Biochemist: The target is a HicB family protein from Coriobacteriia, possibly just one domain of it, and the binder is a nanobody.

Target sequence: MSKYTAKVQKADGWWVIEVPEIGYCTQARNYSELNTMTRDLIKITTDDEDIDVAYEYDLPSEVAEAVELKRQAAELEARAMRTQGIAAKKLHDMGVSLRDIGALLGISHQRAHQLVKAR

Starting nanobody: QVQLQESGGGLVQPGGSLRLSCAASGSIFRLSDMGWYRQVPGKERELVATITFADRTDFADSARGRFTISRGNAKNTVYLQMNNLKPEDTAVYYCWSLYAGKRLSETWGQGTQVTVSS

Folding the sequences together gives this model.
Amino acid sequence: MSKYTAKVQKADGWWVIEVPEIGYCTQARNYSELNTMTRDLIKITTDDEDIDVAYEYDLPSEVAEAVELKRQAAELEARAMRTQGIAAKKLHDMGVSLRDIGALLGISHQRAHQLVKAR
Amino acid sequence: QVQLQESGGGLVQPGGSLRLSCAASGSIFRLSDMGWYRQVPGKERELVATITFADRTDFADSARGRFTISRGNAKNTVYLQMNNLKPEDTAVYYCWSLYAGKRLSETWGQGTQVTVSS
């Protein structure tokens, strides 16, 4: 997995994104488009689709901290969901009931059943 | 330096169609976005449609479903197909380019008049 840096600032009515590793910039009209535009830029310039992007925001420190914490929380939540599925399956293989799996993982027994059945 | 030249404007009846073309001269950078804005006298210039360097499209609500945008194979031409035209579509239509090289650069065409009237 290749690693890239996206340096983000708001300038002249645009979100401006610089990727120093490839020597190009791109832009987004809306903040929600940053990741799409950045990945499109890297893909078309390098043909690399297996990439990891670290974002650096040129924003007041409180804003940059809030944005980064929110991003980290979302990633941690995604990892927890993947791990929870694995854990549910292992507990089921150990003979733990769906009710007890749910209680241990903090989810309903119906959700535990779904996780145990998922591939 | 990129220069943009629009064509295809004119007078059309309500419900009619027009196809606008915009050709970039000079060195168009392959990482440029292109699109169309329009302006009615006395109002601010407004977005109509854009297409990114990765061929992603976006439309103003007023254009969605009636207009389409595409790029030519060489990426130096953009087209706006306008169908089911209405009198409120009457405006000067400007080709736009946002070119993302080592520095961000915005370029505008001279504009082409579209008039929708019986």

Where do they meet?

Structural biologist: On the target's strands around W14 and Y24 to Q27, the loop residue R29, and a helix carrying M37, D40, L41 and I44. Numbering is sequential along each chain, not by an antibody scheme. All structures and binding effects here are computed, not measured in a laboratory.

Biochemist: Each candidate edits the best nanobody so far, our reference. What about D33P with L98Y?

Structural biologist: D33 in CDR1 hydrogen-bonds to target Q27, and L98 in CDR3 rests against target W14 and Q27. Predicted binding is greatly reduced, with no reliable placement. Proline may distort the backbone, or tyrosine may be too bulky.

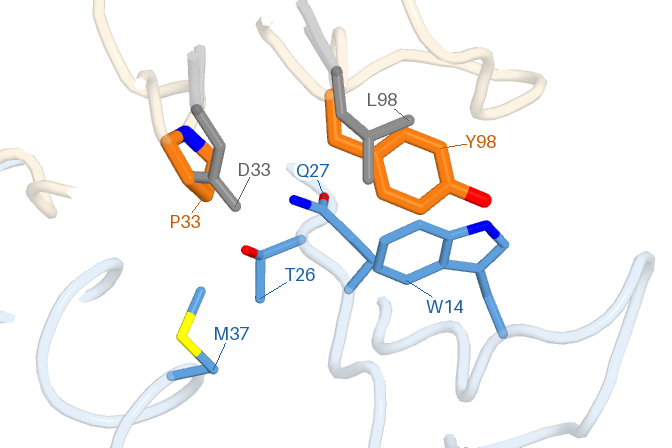
L98Y and D33P near target W14, T26, Q27 and M37, with old side chains gray, new ones orange and target residues blue. Only one of the repeated predictions is pictured each time, with dashes for its possible hydrogen bonds; the discussion ignores those that don't recur across predictions.

Biochemist: And A54H with L98T?

Structural biologist: A54 in CDR2 lies against target D40, and L98 against target W14 and Q27. The calculation strongly disfavors the pair and settles on no clear complex. Histidine could crowd the helix, while threonine offers less hydrophobic surface.

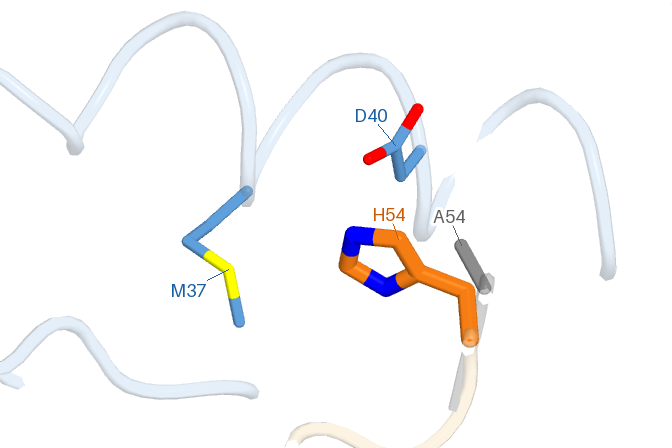
A54H beside target M37 and D40.

Biochemist: How about D33N and L98I?

Structural biologist: Both old residues contact target Q27, and L98 also meets target W14. Predicted binding is improved, making this the reference. I98 keeps both contacts, N33 only grazes the target, and binder E106 replaces W96 against target W14. Removing a charge or reshaping the hydrophobic side chain may help; the two aren't separated.

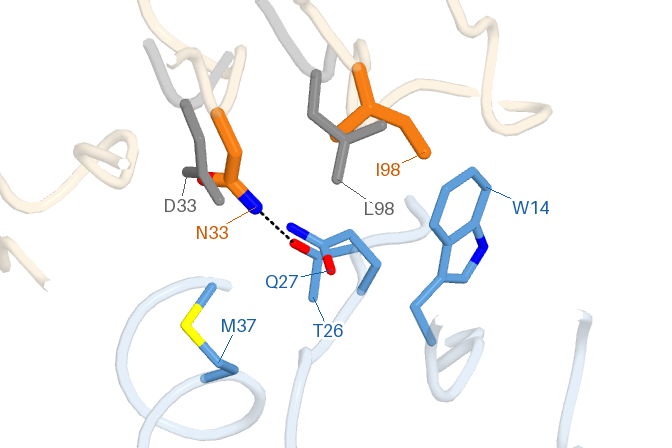
L98I and D33N with target W14, T26, Q27 and M37.

Biochemist: What do F53K and G101M do?

Structural biologist: F53 in CDR2 nestles among target M37, D40, L41 and I44, and G101 in CDR3 makes a backbone hydrogen bond with target C25. This candidate is predicted to bind far more weakly and has no dependable pose. Lysine probably suits that largely hydrophobic patch poorly, and methionine may strain the loop.

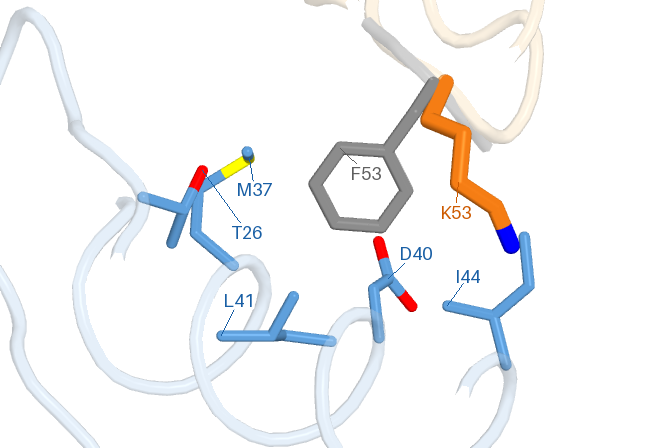
F53K laid onto the reference pose, near target M37, D40, L41 and I44.

Biochemist: L31I with E106N?

Structural biologist: L31 in CDR1 touches target Y24, I44 and T45; E106 in CDR3 touches target W14. Predicted binding drops sharply. I31 keeps only Y24, and both N106 and I98 lack the W14 contact, although W96 regains it. Branching near the backbone may keep isoleucine from reaching the helix.

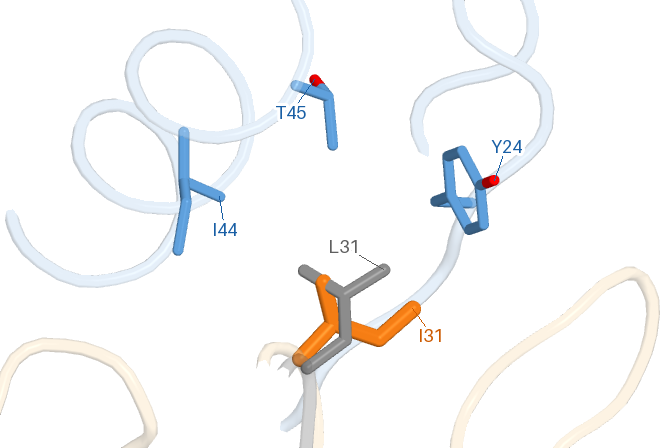
L31I with target Y24, I44 and T45.

Biochemist: And F53L with R56E?

Structural biologist: F53 covers the target helix, while R56 in CDR2 contacts target T36 and forms a salt bridge with target D40. The pair is heavily disfavored by the calculation. No trustworthy pose emerges, but glutamate would plausibly repel D40, and leucine covers less surface.

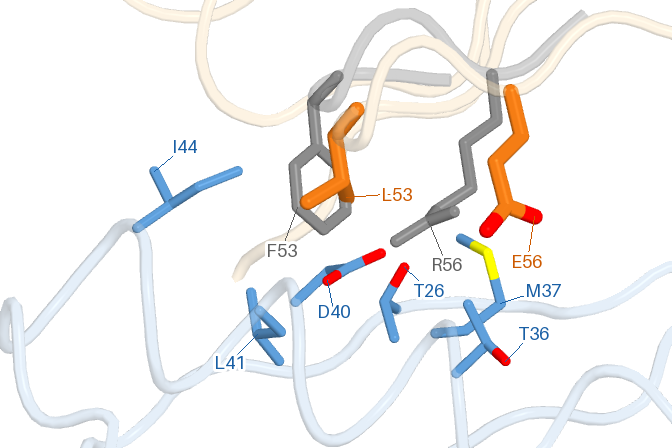
F53L and R56E near target T36, M37, D40, L41 and I44.

Biochemist: What about W96N and A100V in CDR3?

Structural biologist: W96 skims target W14 and Q27, and A100 sits on target T26. Predicted binding is essentially unchanged, so the reference stays. V100 still meets T26, and N96 makes no lasting contact, suggesting the binder's tryptophan is dispensable.

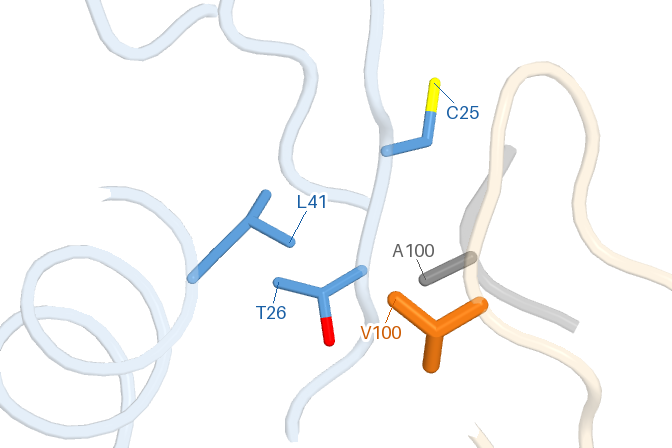
A100V near target C25, T26 and L41.

Biochemist: And W96L with A100G?

Structural biologist: Starting from those same contacts, this pair is favored by the calculation and becomes the reference. L96 leans on target W14, and G100 makes a backbone hydrogen bond with target C25. Binder L104 gains target Q27, and E106 now hydrogen-bonds to target W14. Glycine may let the loop settle against the strand, though leucine could contribute too.

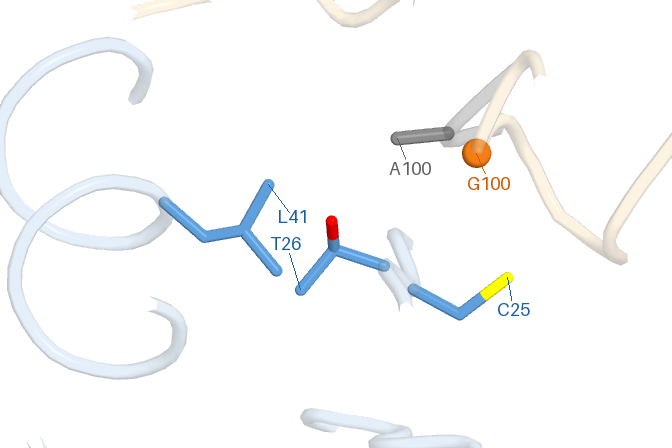
A100G near target C25, T26 and L41.

Biochemist: How does D58L with L104R fare?

Structural biologist: D58 in CDR2 forms a salt bridge with target R29, near the like-charged target E33. L104 in CDR3 covers target V16 and C25 to Q27. Predicted binding is much weaker, and the placement is uncertain. Losing the bridge or putting charge on the strand surface could each explain it.

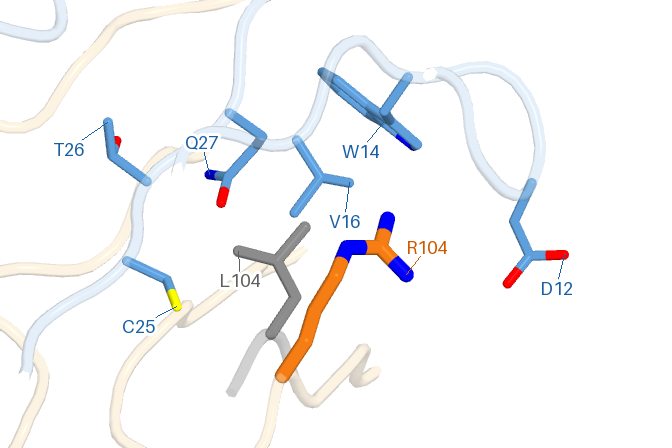
L104R with target W14, V16, C25, T26 and Q27.

Biochemist: N33K with K102L?

Structural biologist: N33 now hydrogen-bonds to target T26, and K102 in CDR3 brushes target G23 and C25. The calculation strongly disfavors this candidate, finding no convincing arrangement. Lysine may be too long for position 33.

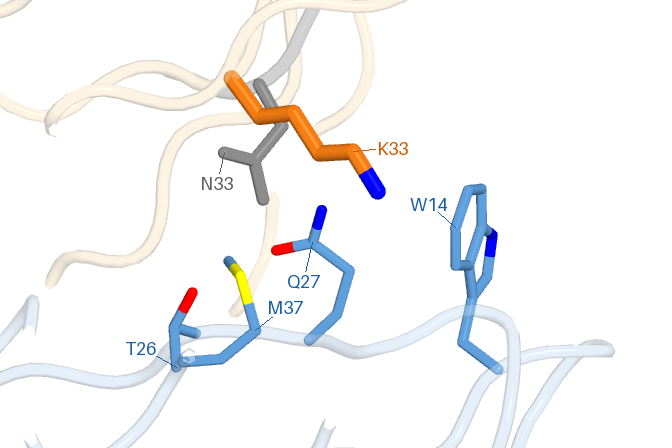
N33K near target W14, T26, Q27 and M37.

Biochemist: What about T50L and G100R?

Structural biologist: T50 in CDR2 scarcely reaches target R29, and G100 bonds to the backbone of target C25. Predicted binding falls steeply. L50 reaches target W14, but binder L96 loses it, and both backbone bonds to C25 disappear. Arginine may push CDR3 off the strand.

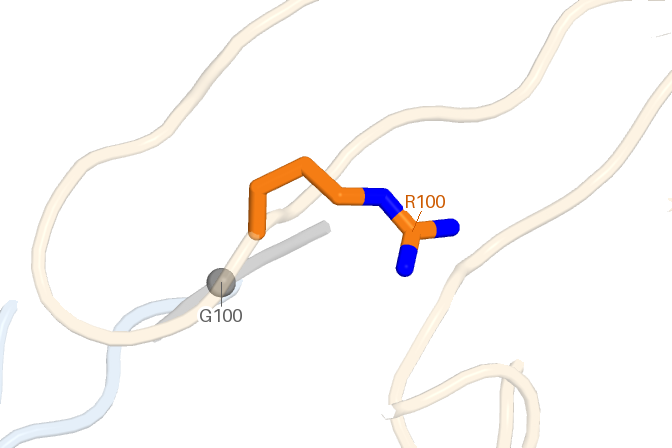
G100R, with the old binder laid onto the new pose and no target residue close enough to draw.

Biochemist: And L31F with E106K?

Structural biologist: L31 contacts target Y24, L41, I44 and T45, and E106 hydrogen-bonds to target W14. Much weaker binding is predicted. F31 loses L41, and K106 hardly meets W14. The ring may fit less deeply, or the lost hydrogen bond may matter.

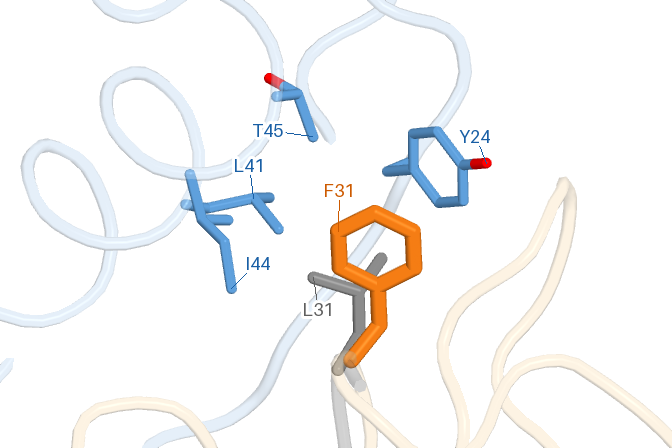
L31F among target Y24, L41, I44 and T45.

Biochemist: L31V with L104M?

Structural biologist: L31 spans target Y24 and the helix, while L104 covers the strands. Predicted binding is greatly reduced. V31 retains only Y24, M104 loses target V16, and binder L96 and I98 leave target W14. Valine is probably too short to span the gap.

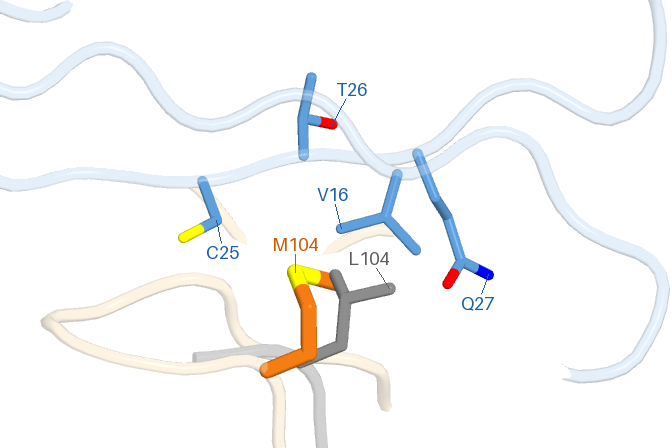
L104M against target V16, C25, T26 and Q27.

Biochemist: How about N33S and K102M?

Structural biologist: N33 bonds to target T26, and K102 lightly touches target G23 and C25. Predicted binding is reduced, though less severely. M102 keeps those light contacts, while S33 loses the hydrogen bond, perhaps because serine is shorter.

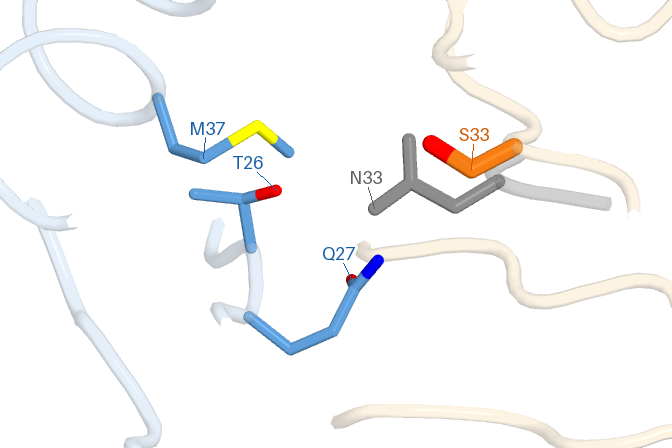
N33S near target T26, Q27 and M37.

Biochemist: F53S with G101S?

Structural biologist: F53 lies on the target helix, and G101 pairs with target C25. The calculation strongly disfavors the edits and leaves the pose unresolved. Serine presumably cannot replace the ring's surface, and may restrict the backbone at 101.

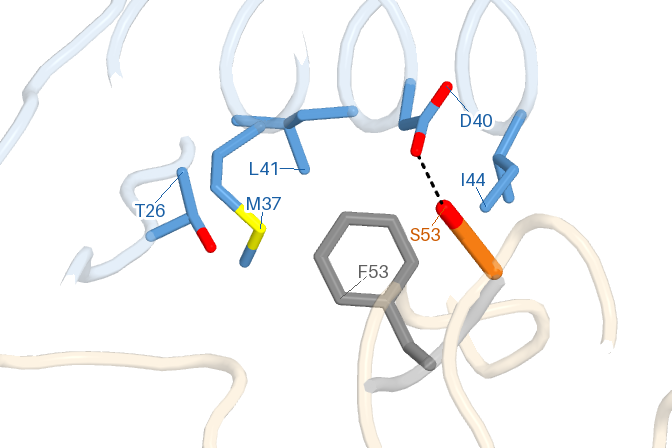
F53S near target M37, D40, L41 and I44.

Biochemist: And F53T with I98L?

Structural biologist: F53 has the same helix contacts, and I98 meets target W14 and Q27. This candidate is predicted to bind far more weakly, with no reliable pose. The starting design accommodates L98, so losing the ring is the likelier cause.

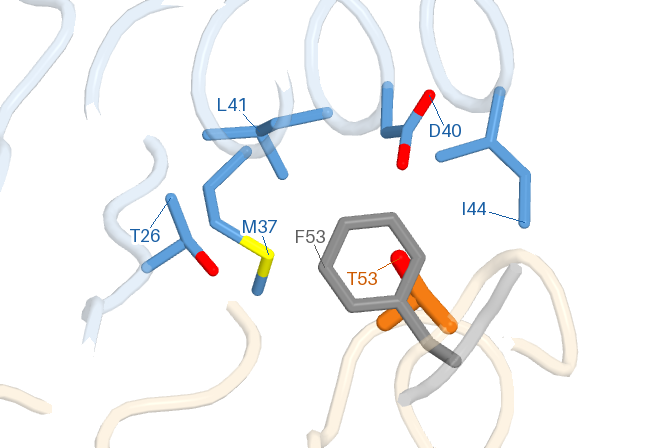
F53T near target M37, D40, L41 and I44.

Biochemist: What do R56Y and I98Q do?

Structural biologist: R56 engages target T36 and D40; I98 rests on target W14 and Q27. Predicted binding is sharply reduced, and no clear complex results. Tyrosine cannot form the salt bridge, and glutamine may suit the target tryptophan poorly.

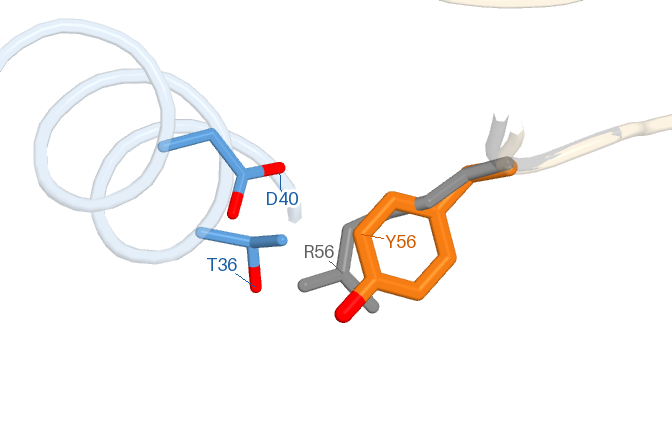
R56Y laid onto the reference pose, beside target T36 and D40.

Biochemist: And R56Y with G100A?

Structural biologist: R56 pairs with target D40, and G100 with the backbone of target C25. This too is strongly disfavored by the calculation, without a dependable placement. Earlier references tolerate A100, which points toward the lost salt bridge without isolating it.

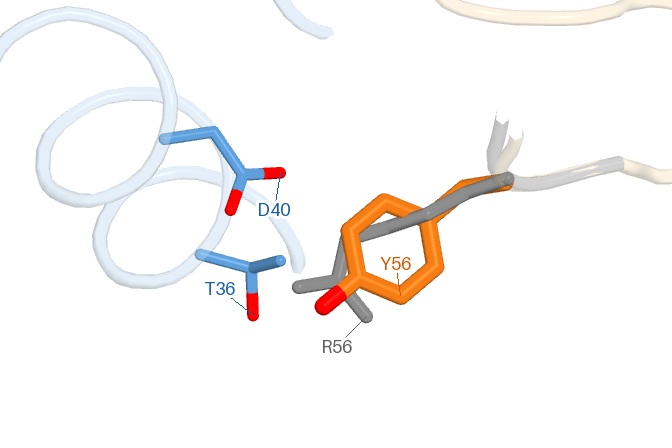
R56Y from this candidate, overlaid on the reference pose with target T36 and D40.

Biochemist: What about I28S with Y99R?

Structural biologist: I28 in CDR1 has no stable target contact, and Y99 in CDR3 just grazes target Y24. Tighter binding is predicted, and both edits join the reference. Neither new residue holds a contact, so the cause is unclear. Elsewhere, binder N33 shifts its hydrogen bond to the backbone of target Q27, F53 gains target T26, and E106 trades its bond to target W14 for packing.

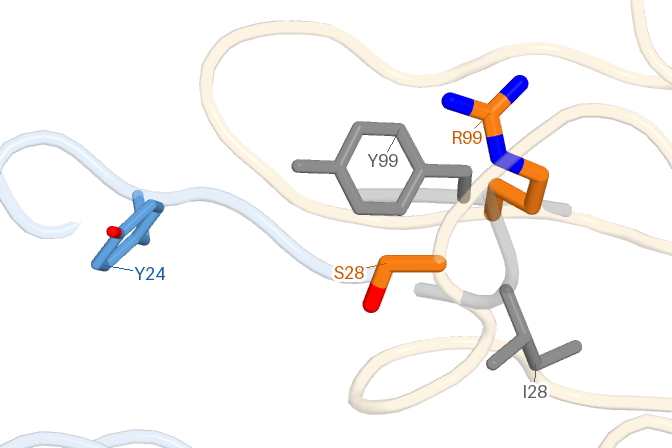
Y99R and I28S, with target Y24.

Biochemist: Which design is best overall?

Structural biologist: That one, carrying I28S, D33N, W96L, L98I, Y99R and A100G. It is predicted to bind much more tightly than the start, with moderate confidence in the modelled interface.

Its sequence: QVQLQESGGGLVQPGGSLRLSCAASGSSFRLSNMGWYRQVPGKERELVATITFADRTDFADSARGRFTISRGNAKNTVYLQMNNLKPEDTAVYYCLSIRGGKRLSETWGQGTQVTVSS

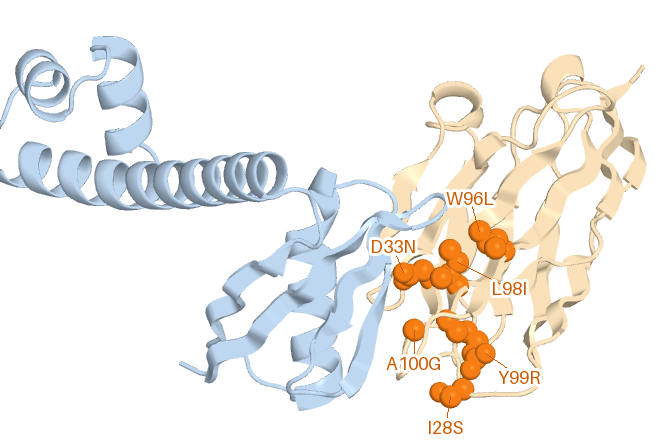
The final complex, with the target pale blue, the binder pale orange and side chains that differ from the start as orange spheres.

Biochemist: So what does this target want from a binder?

Structural biologist: Along the target helix, the predictions favor binder phenylalanine at 53 and leucine at 31, with R56 pairing with target D40 and D58 with target R29 nearby. On the strands, they favor aliphatic I98 against target W14, L104 over target V16 and C25 to Q27, and asparagine at 33 for hydrogen bonding. They also favor glycines at 100 and 101 beside the backbone of target C25, and E106 beside target W14. Binder positions 28, 96 and 99 appear more forgiving.

The calculation disfavors candidates that replace F53, reshape L31, remove either salt bridge, or put long positive side chains at 33, 100, 104 or 106. Because the edits come in pairs, each single-position preference remains an inference.